Stepwise editing of a nanobody against a SiaC family protein

The target was a SiaC family regulatory phosphoprotein domain-containing protein from Pseudomonadota: MDNLYIAATTTSPEIDFQFDQNVLTFRGESYPENAAAFYAPVIEQLRAYLASCRDVVITVEVTLTYFNSSSTKMLFSVFDALDQAASAGNQVLVRWFRDAEDETILEFGEELQADFTAIQFTDCPVAT

The starting nanobody, numbered sequentially along its chain, was: QVQLQESGGGLVQAGGSLRLSCAASAAISENYRFGWYRQAPGKERAAAAAARPFGSSRAADSVKGRFTISRDNAKNTVYLQMNSLKPEDTAVYYCAAGNILKTGFDYWGQGTQVTVSS

The predicted pose of the binder on its target:
């Protein structure tokens, strides 16, 4: 299937899903006016890709420096799909990049890790 | 501070290959992302390829399949392999680096000239 690229805007993140390399990247800030409309095609393509995965290593890089509550709901759907793929025998490696001093993003990452236990979640604090 | 130095530019015939190197003055682990940019005469600087922390890369559509970016974190070096070169690839090529949390690139090399003759 074709790779998915969505350029960042002031309110929505860059999405760079290189399915041919099994690398999925989220980058920027996320507070789109309609989170469901922005994330629906992202989640649809993600699910289609994951359904085709057999015993692969999938690398996920998340560098979201801000996200609102509607985006957190969409991120739960993203991680649920990733967790299901991990439970199906793939290795899903998530790197969670954040400002080292941002405890809000740390705590959300801990919530994702607690809910989605099949993925291999690594917190990656970065000095700024 | 990260200082970047490009090398490997020069004159090459169309259809040929060239490998650019970008040496970084400091460790460039997974906290950094890299890009190669180019500026042709009379044009704005444009992205050619970008490296991700996990070694994946993204190439611009105009060079997709011909240019490959790679990084060697142990040597603090980023490479741009350019194959099947065309005269329109003639440009000054710049290496850029930035903190993974930021949208822009904070550090730029001085550039290296690539000239592709027919």
């Amino acid at each position: 299937m074709d790779n998915l690229y969505i350029a960042a805007t002031t309110t929505s993140p860059e999405i760079d899903f290189q399915f041919d390399q099994n690398v999925l990247t989220f980058r920027g800030e996320s507070y789109p006016e309609n989170a469901a409309a922005f994330y629906a095609p992202v989640i649809e393509q993600l699910r289609a890709y994951l359904a085709s995965c057999r015993d692969v290593v999938i690398t996920v890089e998340v560098t979201l420096t801000y996200f609102n509550s509607s985006s957190t709901k969409m991120l739960f759907s993203v991680f649920d799909a990733l967790d299901q793929a991990a439970s199906a025998g793939n290795q899903v490696l998530v790197r969670w990049f954040r400002d080292a001093e941002d405890e809000t993003i740390l705590e959300f990452g801990e919530e994702l890790q607690a809910d989605f236990t099949a993925i291999q979640f690594t917190d990656c604090p970065v000095a700024t | 501070q990260v200082q970047l130095q490009e090398s490997g530019g020069g004159l090459v015939q169309a259809g040929g290959s060239l490998r650019l190197s970008c040496a970084a003055s400091a460790a460039i682990s997974e906290n950094y992302r890299f890009g190669w940019y180019r500026q042709a005469p009379g044009k704005e600087r444009a992205a050619a390829a970008a490296a991700r922390p996990f070694g994946s890369s993204r190439a611009a559509d105009s060079v997709k399949g011909r240019f490959t970016i790679s990084r060697d974190n142990a040597k603090n070096t980023v490479y741009l392999q350019m194959n099947s070169l065309k005269p329109e690839d003639t440009a000054v090529y710049y290496c850029a680096a930035g903190n993974i949390l930021k949208t822009g690139f904070d550090y730029w090399g001085q550039g290296t000239q690539v000239t592709v003759s027919s």

All structures and binding effects described here were predicted by computation, and none was measured.

Step 1 combined E30K and N31W in CDR1 with T103Y in CDR3. The parent, here the starting nanobody, had no reliable placement on the target, so Glu30, Asn31 and Thr103 had no assignable contacts. The variant was annotated as affinity-lowering in the prediction. The charge reversal and added aromatics left the placement unresolved, with no contacts to explain the loss.

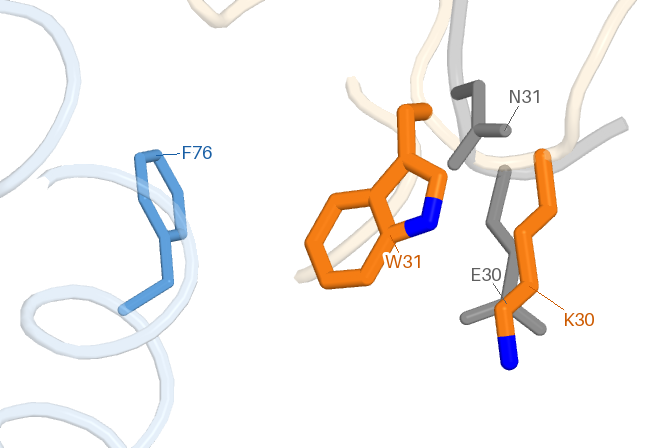
N31W and E30K near target Phe76, with the old binder laid onto the new pose; old side chains are gray, new ones orange and target residues blue. Throughout, dashed lines are the polar contacts of just the one model drawn; only those that persist from model to model count as bonds in the text.

Step 2 made F54Y in CDR2 and I100W and L101I in CDR3, at nonpolar residues with no established partners. The prediction flagged a possible affinity loss. These edits kept the loops largely hydrophobic, but the binding mode remained uncertain, and the parent was retained.

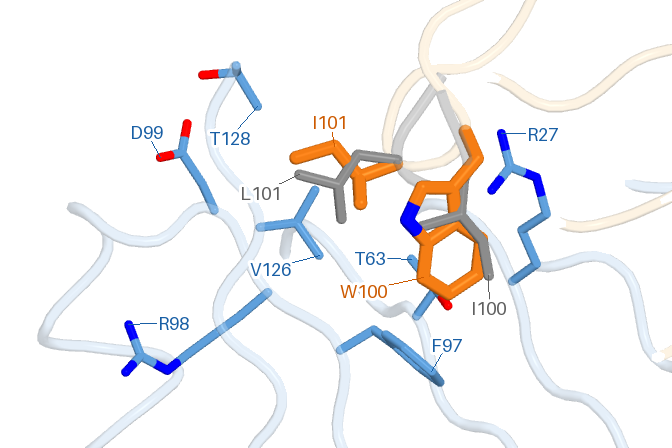
L101I and I100W with target Arg27, Thr63, Phe97, Arg98, Asp99, Val126 and Thr128.

Step 3 introduced N31D alone, exchanging an amide without known contacts for an acid of similar size. The predicted direction of binding was downward. Asp31 had no dependable partner either, so the cost of the added charge could not be traced to any part of the target.

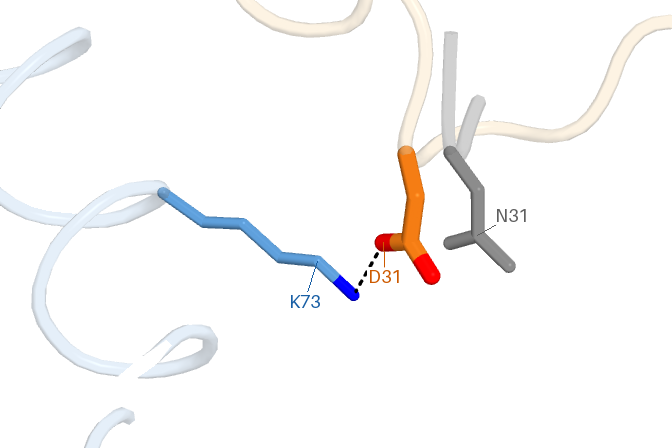
N31D near target Lys73, with the old binder laid onto the new pose.

Step 4 made S56V and R58L in CDR2 and L101W in CDR3, again at residues with no defined contacts. According to the model, these edits probably left the nanobody binding less tightly. The extra hydrophobic surface did not settle it on the target, and the cause of the decline was unclear.

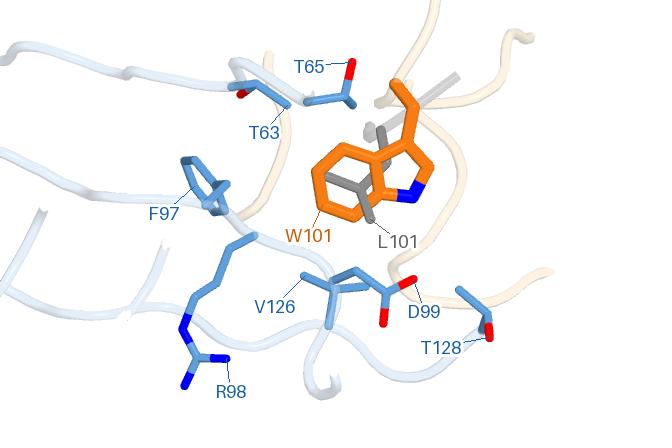
L101W with target Thr63, Thr65, Phe97, Arg98, Asp99, Val126 and Thr128.

Step 5 placed one edit in each CDR: R33M, R52N and T103I. None of the old residues could be assigned a partner. With these edits in place, predicted binding was stronger than for the parent, and all three were carried forward. A credible complex emerged, in which binder Met33 lay against target Arg27, binder Asn52 hydrogen-bonded to target Glu61, and binder Ile103 rested on target Ala8, Arg27 and Gly28. Removing the binder's arginines may have eased repulsion near Arg27, whose aliphatic stem can support nonpolar side chains, but the individual contributions were not separated.

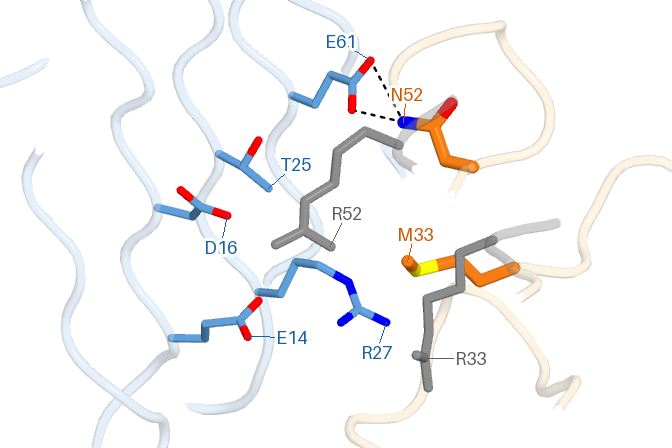
R52N and R33M with target Glu14, Asp16, Thr25, Arg27 and Glu61.

Step 6 made F54W, I100W and L101F. Binder Phe54 had touched target Phe97. Ile100 had contacted the target's Phe97 and Val126 and formed a backbone hydrogen bond to its Arg27, while Leu101 had lain against its Thr65, Arg98, Asp99 and Val126. Computationally, the variant bound unfavorably compared with the parent. It could no longer be positioned reliably, perhaps because one or more of the larger rings crowded an occupied surface.

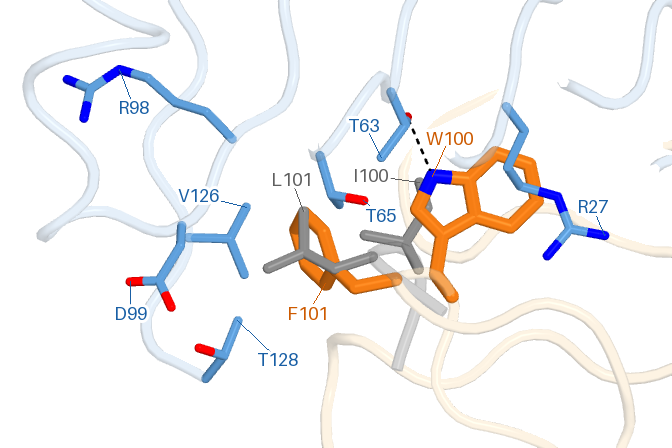
L101F and I100W with target Arg27, Thr63, Thr65, Arg98, Asp99, Val126 and Thr128.

Step 7 made the single edit F54S, removing the CDR2 ring that had leaned on target Phe97. F54S was annotated as affinity-enhancing in the prediction and joined the parent. Binder Ser54 formed a backbone hydrogen bond to target Glu61. Nearby, binder Ser56 lost its bond to Glu61, and Ser57 gained a backbone bond to target Gln21. A small polar residue probably let the loop settle against the target's strands, outweighing the lost aromatic contact.

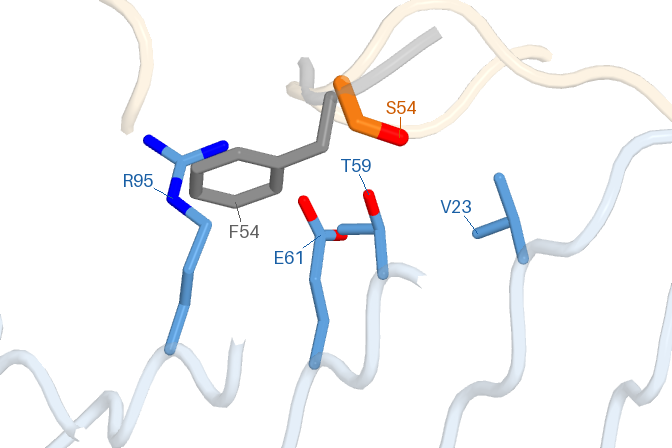
F54S with target Val23, Thr59, Glu61 and Arg95, the old binder laid onto the new pose.

Step 8 introduced K102F in CDR3, where Lys102 had made a backbone hydrogen bond to target Arg27. The computed flag was a possible large loss of affinity. The variant had no trustworthy placement. Phenylalanine can offer the same backbone bond, so the contacts did not explain the result; lysine's charge or its effect on loop shape may have mattered.

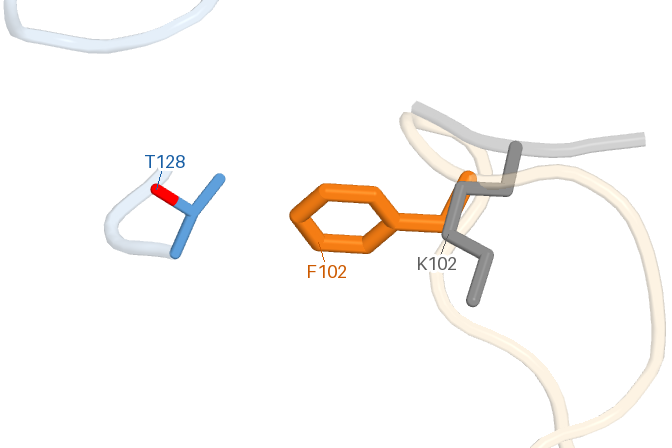
K102F near target Thr128, with the variant laid onto the earlier design's pose.

Step 9 combined S57D, R58P and L101I. The backbone of binder Ser57 had bonded to target Gln21, and Arg58 had rested on target Tyr5 while forming a salt bridge with target Asp16. Leu101 had touched the target's Thr65, Arg98, Asp99 and Val126. Predicted binding moved sharply downward, and the complex became uncertain. Proline removed the charge needed for the salt bridge and restricted the backbone, although the other edits could also have contributed.

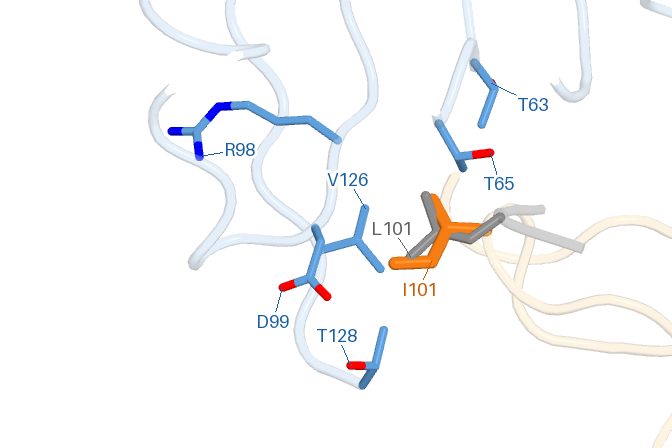
L101I with target Thr63, Thr65, Arg98, Asp99, Val126 and Thr128.

Step 10 made R58L alone, replacing the arginine that met target Tyr5 and Asp16. In the model, this edit probably left the nanobody binding far less tightly. No dependable interface remained. Leucine could in principle lie against a tyrosine ring but could not pair with an aspartate, suggesting that arginine's charge and reach were important here.

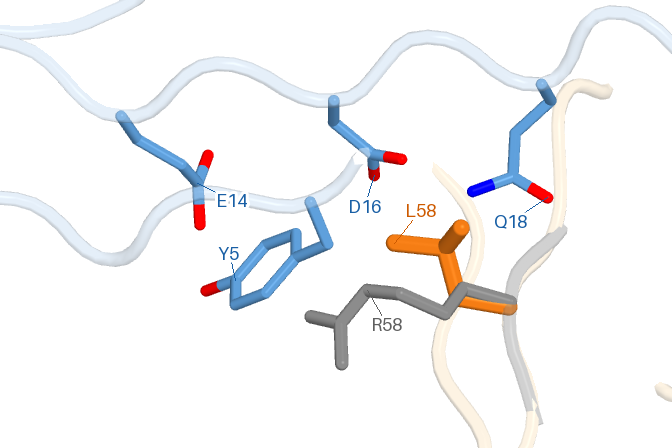
R58L with target Tyr5, Glu14, Asp16 and Gln18, the variant laid onto the earlier design's pose.

Step 11 made N31E, S56D and I103L. Binder Asn31 had touched target Val126, Ser56 had touched target Val23, and Ile103 had covered the target's Ala8, Arg27 and Gly28. With these edits in place, predicted binding was much weaker than for the parent. The new contacts could not be established. Acids beside the target's valines may have been costly to strip of water, and leucine's different branching may have fitted less well.

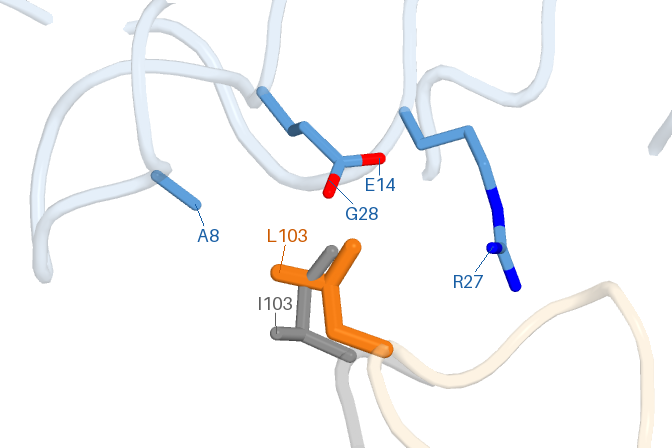
I103L with target Ala8, Glu14, Arg27 and Gly28.

Step 12 changed consecutive CDR2 residues with S56A, S57D and R58Q. The old residues had engaged, respectively, the target's Val23, its Gln21, and its Tyr5 and Asp16. Computationally, the variant bound unfavorably compared with the parent. Ala56 kept the Val23 contact and Asp57 kept the backbone bond to Gln21, but Gln58 only grazed target Asp16 and Gln18. Loss of the salt bridge and the Tyr5 contact was the likeliest cause, in keeping with R58L.

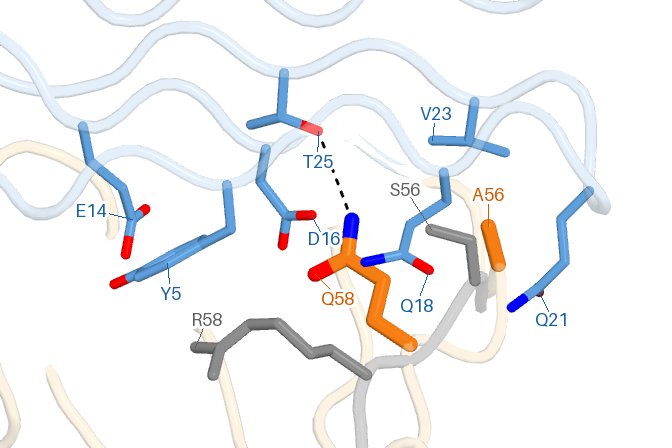
R58Q and S56A with target Tyr5, Glu14, Asp16, Gln18, Gln21, Val23 and Thr25.

Step 13 paired S56E with K102L. Binder Ser56 had sat against target Val23, and the Lys102 backbone had bonded to target Arg27. The variant was annotated as strongly affinity-lowering in the prediction. Its position on the target was unresolved. Either a long acid beside Val23 or another hydrophobic replacement of the lysine could have been responsible.

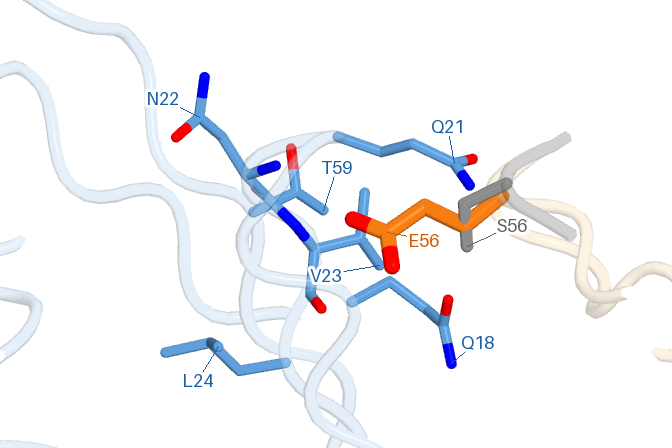
S56E with target Gln18, Gln21, Asn22, Val23, Leu24 and Thr59, the variant laid onto the earlier design's pose.

Step 14 made N31A, S54L and K102L. Binder Asn31 had contacted target Val126, while Ser54 and Lys102 had made backbone bonds to target Glu61 and Arg27, respectively. The prediction flagged a possible large affinity loss, and no convincing complex formed. Leu54 restored nonpolar bulk where serine had outperformed phenylalanine, but the accompanying edits prevented a firm attribution.

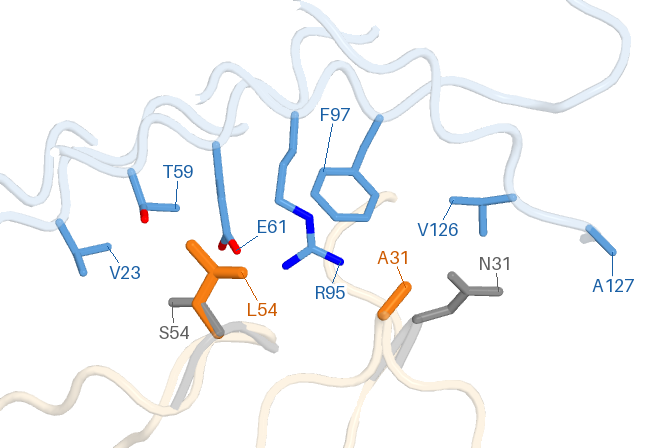
S54L and N31A with target Val23, Thr59, Glu61, Arg95, Phe97, Val126 and Ala127, the variant laid onto the earlier design's pose.

Step 15 combined S56G and S57H. Binder Ser56 had rested on target Val23, and Ser57 had bonded through its backbone to target Gln21. The predicted direction of binding was steeply upward, and the pair was carried forward. Gly56 only brushed Gln21 and Val23, whereas His57 kept the backbone bond and also lay against Gln21. Binder Ser54 gained a hydrogen bond to target Arg95 and closer contact with target Glu61, and binder Asn52 exchanged its bond to Glu61 for packing against it. Glycine's backbone freedom may have let CDR2 reseat while histidine added contact surface, though neither edit was tested alone.

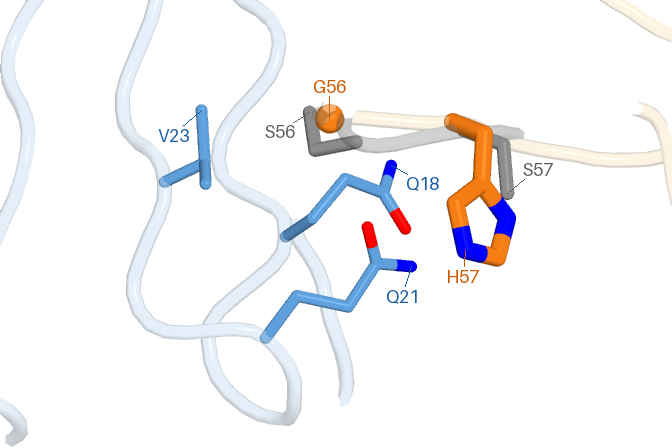
S56G and S57H with target Gln18, Gln21 and Val23.

Step 16 made S54Y, I100V and L101N. Binder Ser54 had hydrogen-bonded to target Glu61 and Arg95. Ile100 had lain on the target's Arg27, Thr63 and Phe97, and Leu101 on its Thr65, Arg98, Asp99 and Val126. By prediction, the edits probably left the nanobody binding much less tightly. The variant lacked a dependable placement. Tyrosine may have been too large for the serine's polar site, while the CDR3 edits reduced the nonpolar surface available for packing.

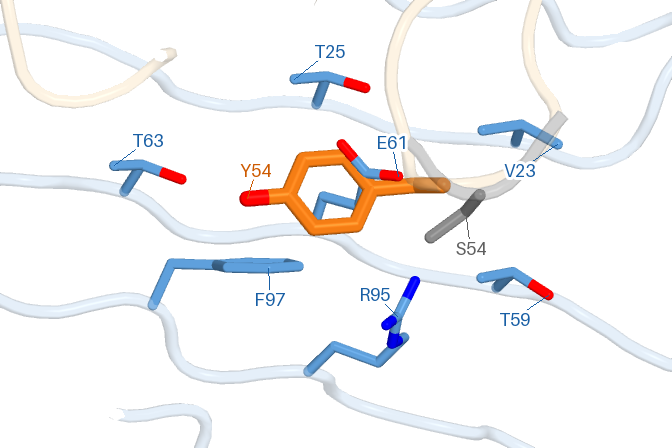
S54Y with target Val23, Thr25, Thr59, Glu61, Thr63, Arg95 and Phe97, the variant laid onto the earlier design's pose.

Step 17 applied K102F to the updated parent, in which the Lys102 backbone still bonded to target Arg27. With the edit in place, predicted binding was far weaker than for the parent. The complex again became uncertain, as in step 8. The remodelled CDR2 thus did not rescue this edit, whose cost remained unexplained by the contacts.

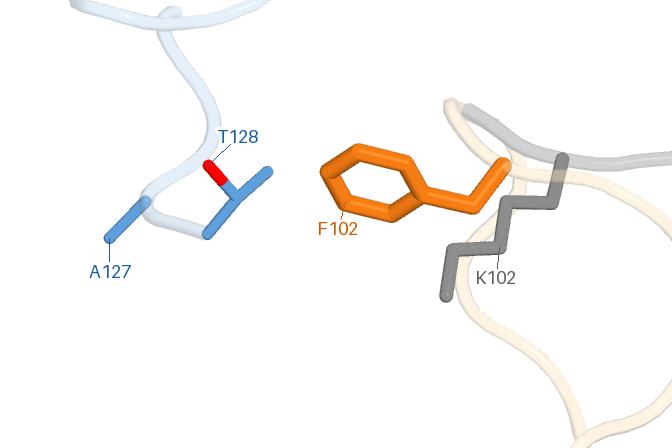
K102F with target Ala127 and Thr128, the variant laid onto the earlier design's pose.

Step 18 combined N31I, P53E and I100G. Binder Asn31 had touched target Val126, Pro53 had touched target Glu61, and Ile100 had contacted the target's Arg27, Thr63 and Phe97. Computationally, the variant bound very unfavorably compared with the parent. Glu53 formed a salt bridge with target Arg95, Gly100 made a backbone bond to Arg27, and binder Tyr32 met Phe97. However, Ile31 had no persistent contact, and binder Lys102 lost its bond to Arg27. The new interactions apparently did not offset the lost packing, and replacing proline and introducing glycine may also have loosened the loops.

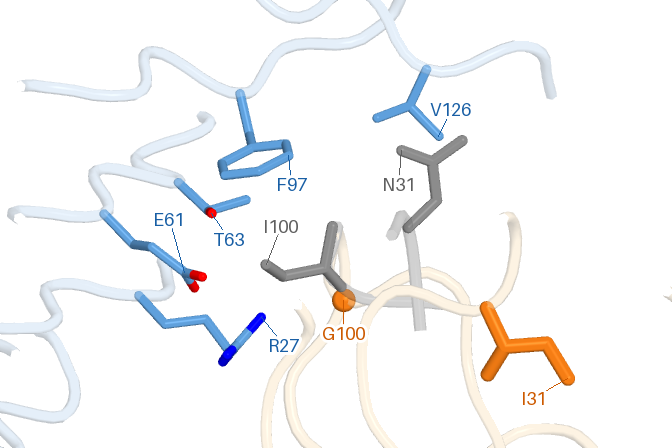
I100G and N31I with target Arg27, Glu61, Thr63, Phe97 and Val126.

The best design overall came from step 15 and carried R33M, R52N, F54S, S56G, S57H and T103I. It was predicted to bind far better than the starting nanobody, with a confidently modelled interface. Its sequence was: QVQLQESGGGLVQAGGSLRLSCAASAAISENYMFGWYRQAPGKERAAAAAANPSGGHRAADSVKGRFTISRDNAKNTVYLQMNSLKPEDTAVYYCAAGNILKIGFDYWGQGTQVTVSS

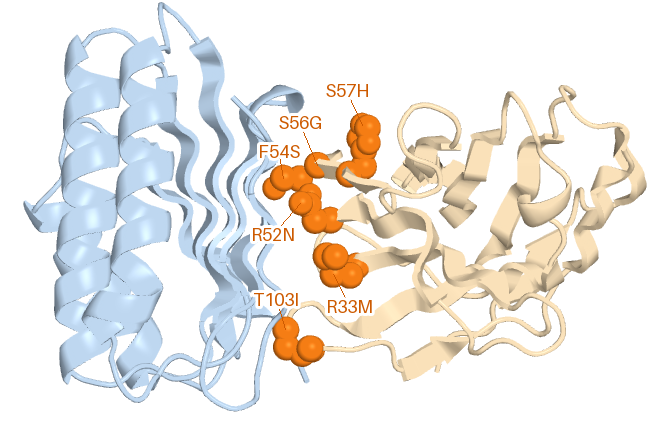
The whole final complex, with the target pale blue, the binder pale orange and side chains that differ from the start as orange spheres.

The predictions favored a polar CDR2 across the target's strands. Binder position 58 called for arginine, which in the final model formed salt bridges with target Glu14 and Asp16 and both touched and hydrogen-bonded to target Tyr5. Position 54 favored a small polar residue, serine, bonding to target Glu61 and Arg95. Beside it, binder Asn52 bonded to target Thr25 and joined Pro53 against Glu61. Gly56 and His57 were favored as a pair near target Gln21.

Elsewhere, the predictions favored mostly medium-sized nonpolar side chains. Binder Met33, Ile100 and Ile103 gathered around target Arg27, with Ile100 extending to target Thr63 and Phe97. Leu101 lay on the target's Thr65, Arg98, Asp99 and Val126, the last also touched by binder Asn31. Lys102 was best retained, although only its backbone bonded to Arg27.

The clearest edits to avoid, each modelled alone, were leucine at binder position 58 and phenylalanine at 102, together with keeping phenylalanine at 54. Acids at 56 and larger or smaller residues at 100 were also disfavored, as were replacements of Leu101, but that evidence came only from combined edits.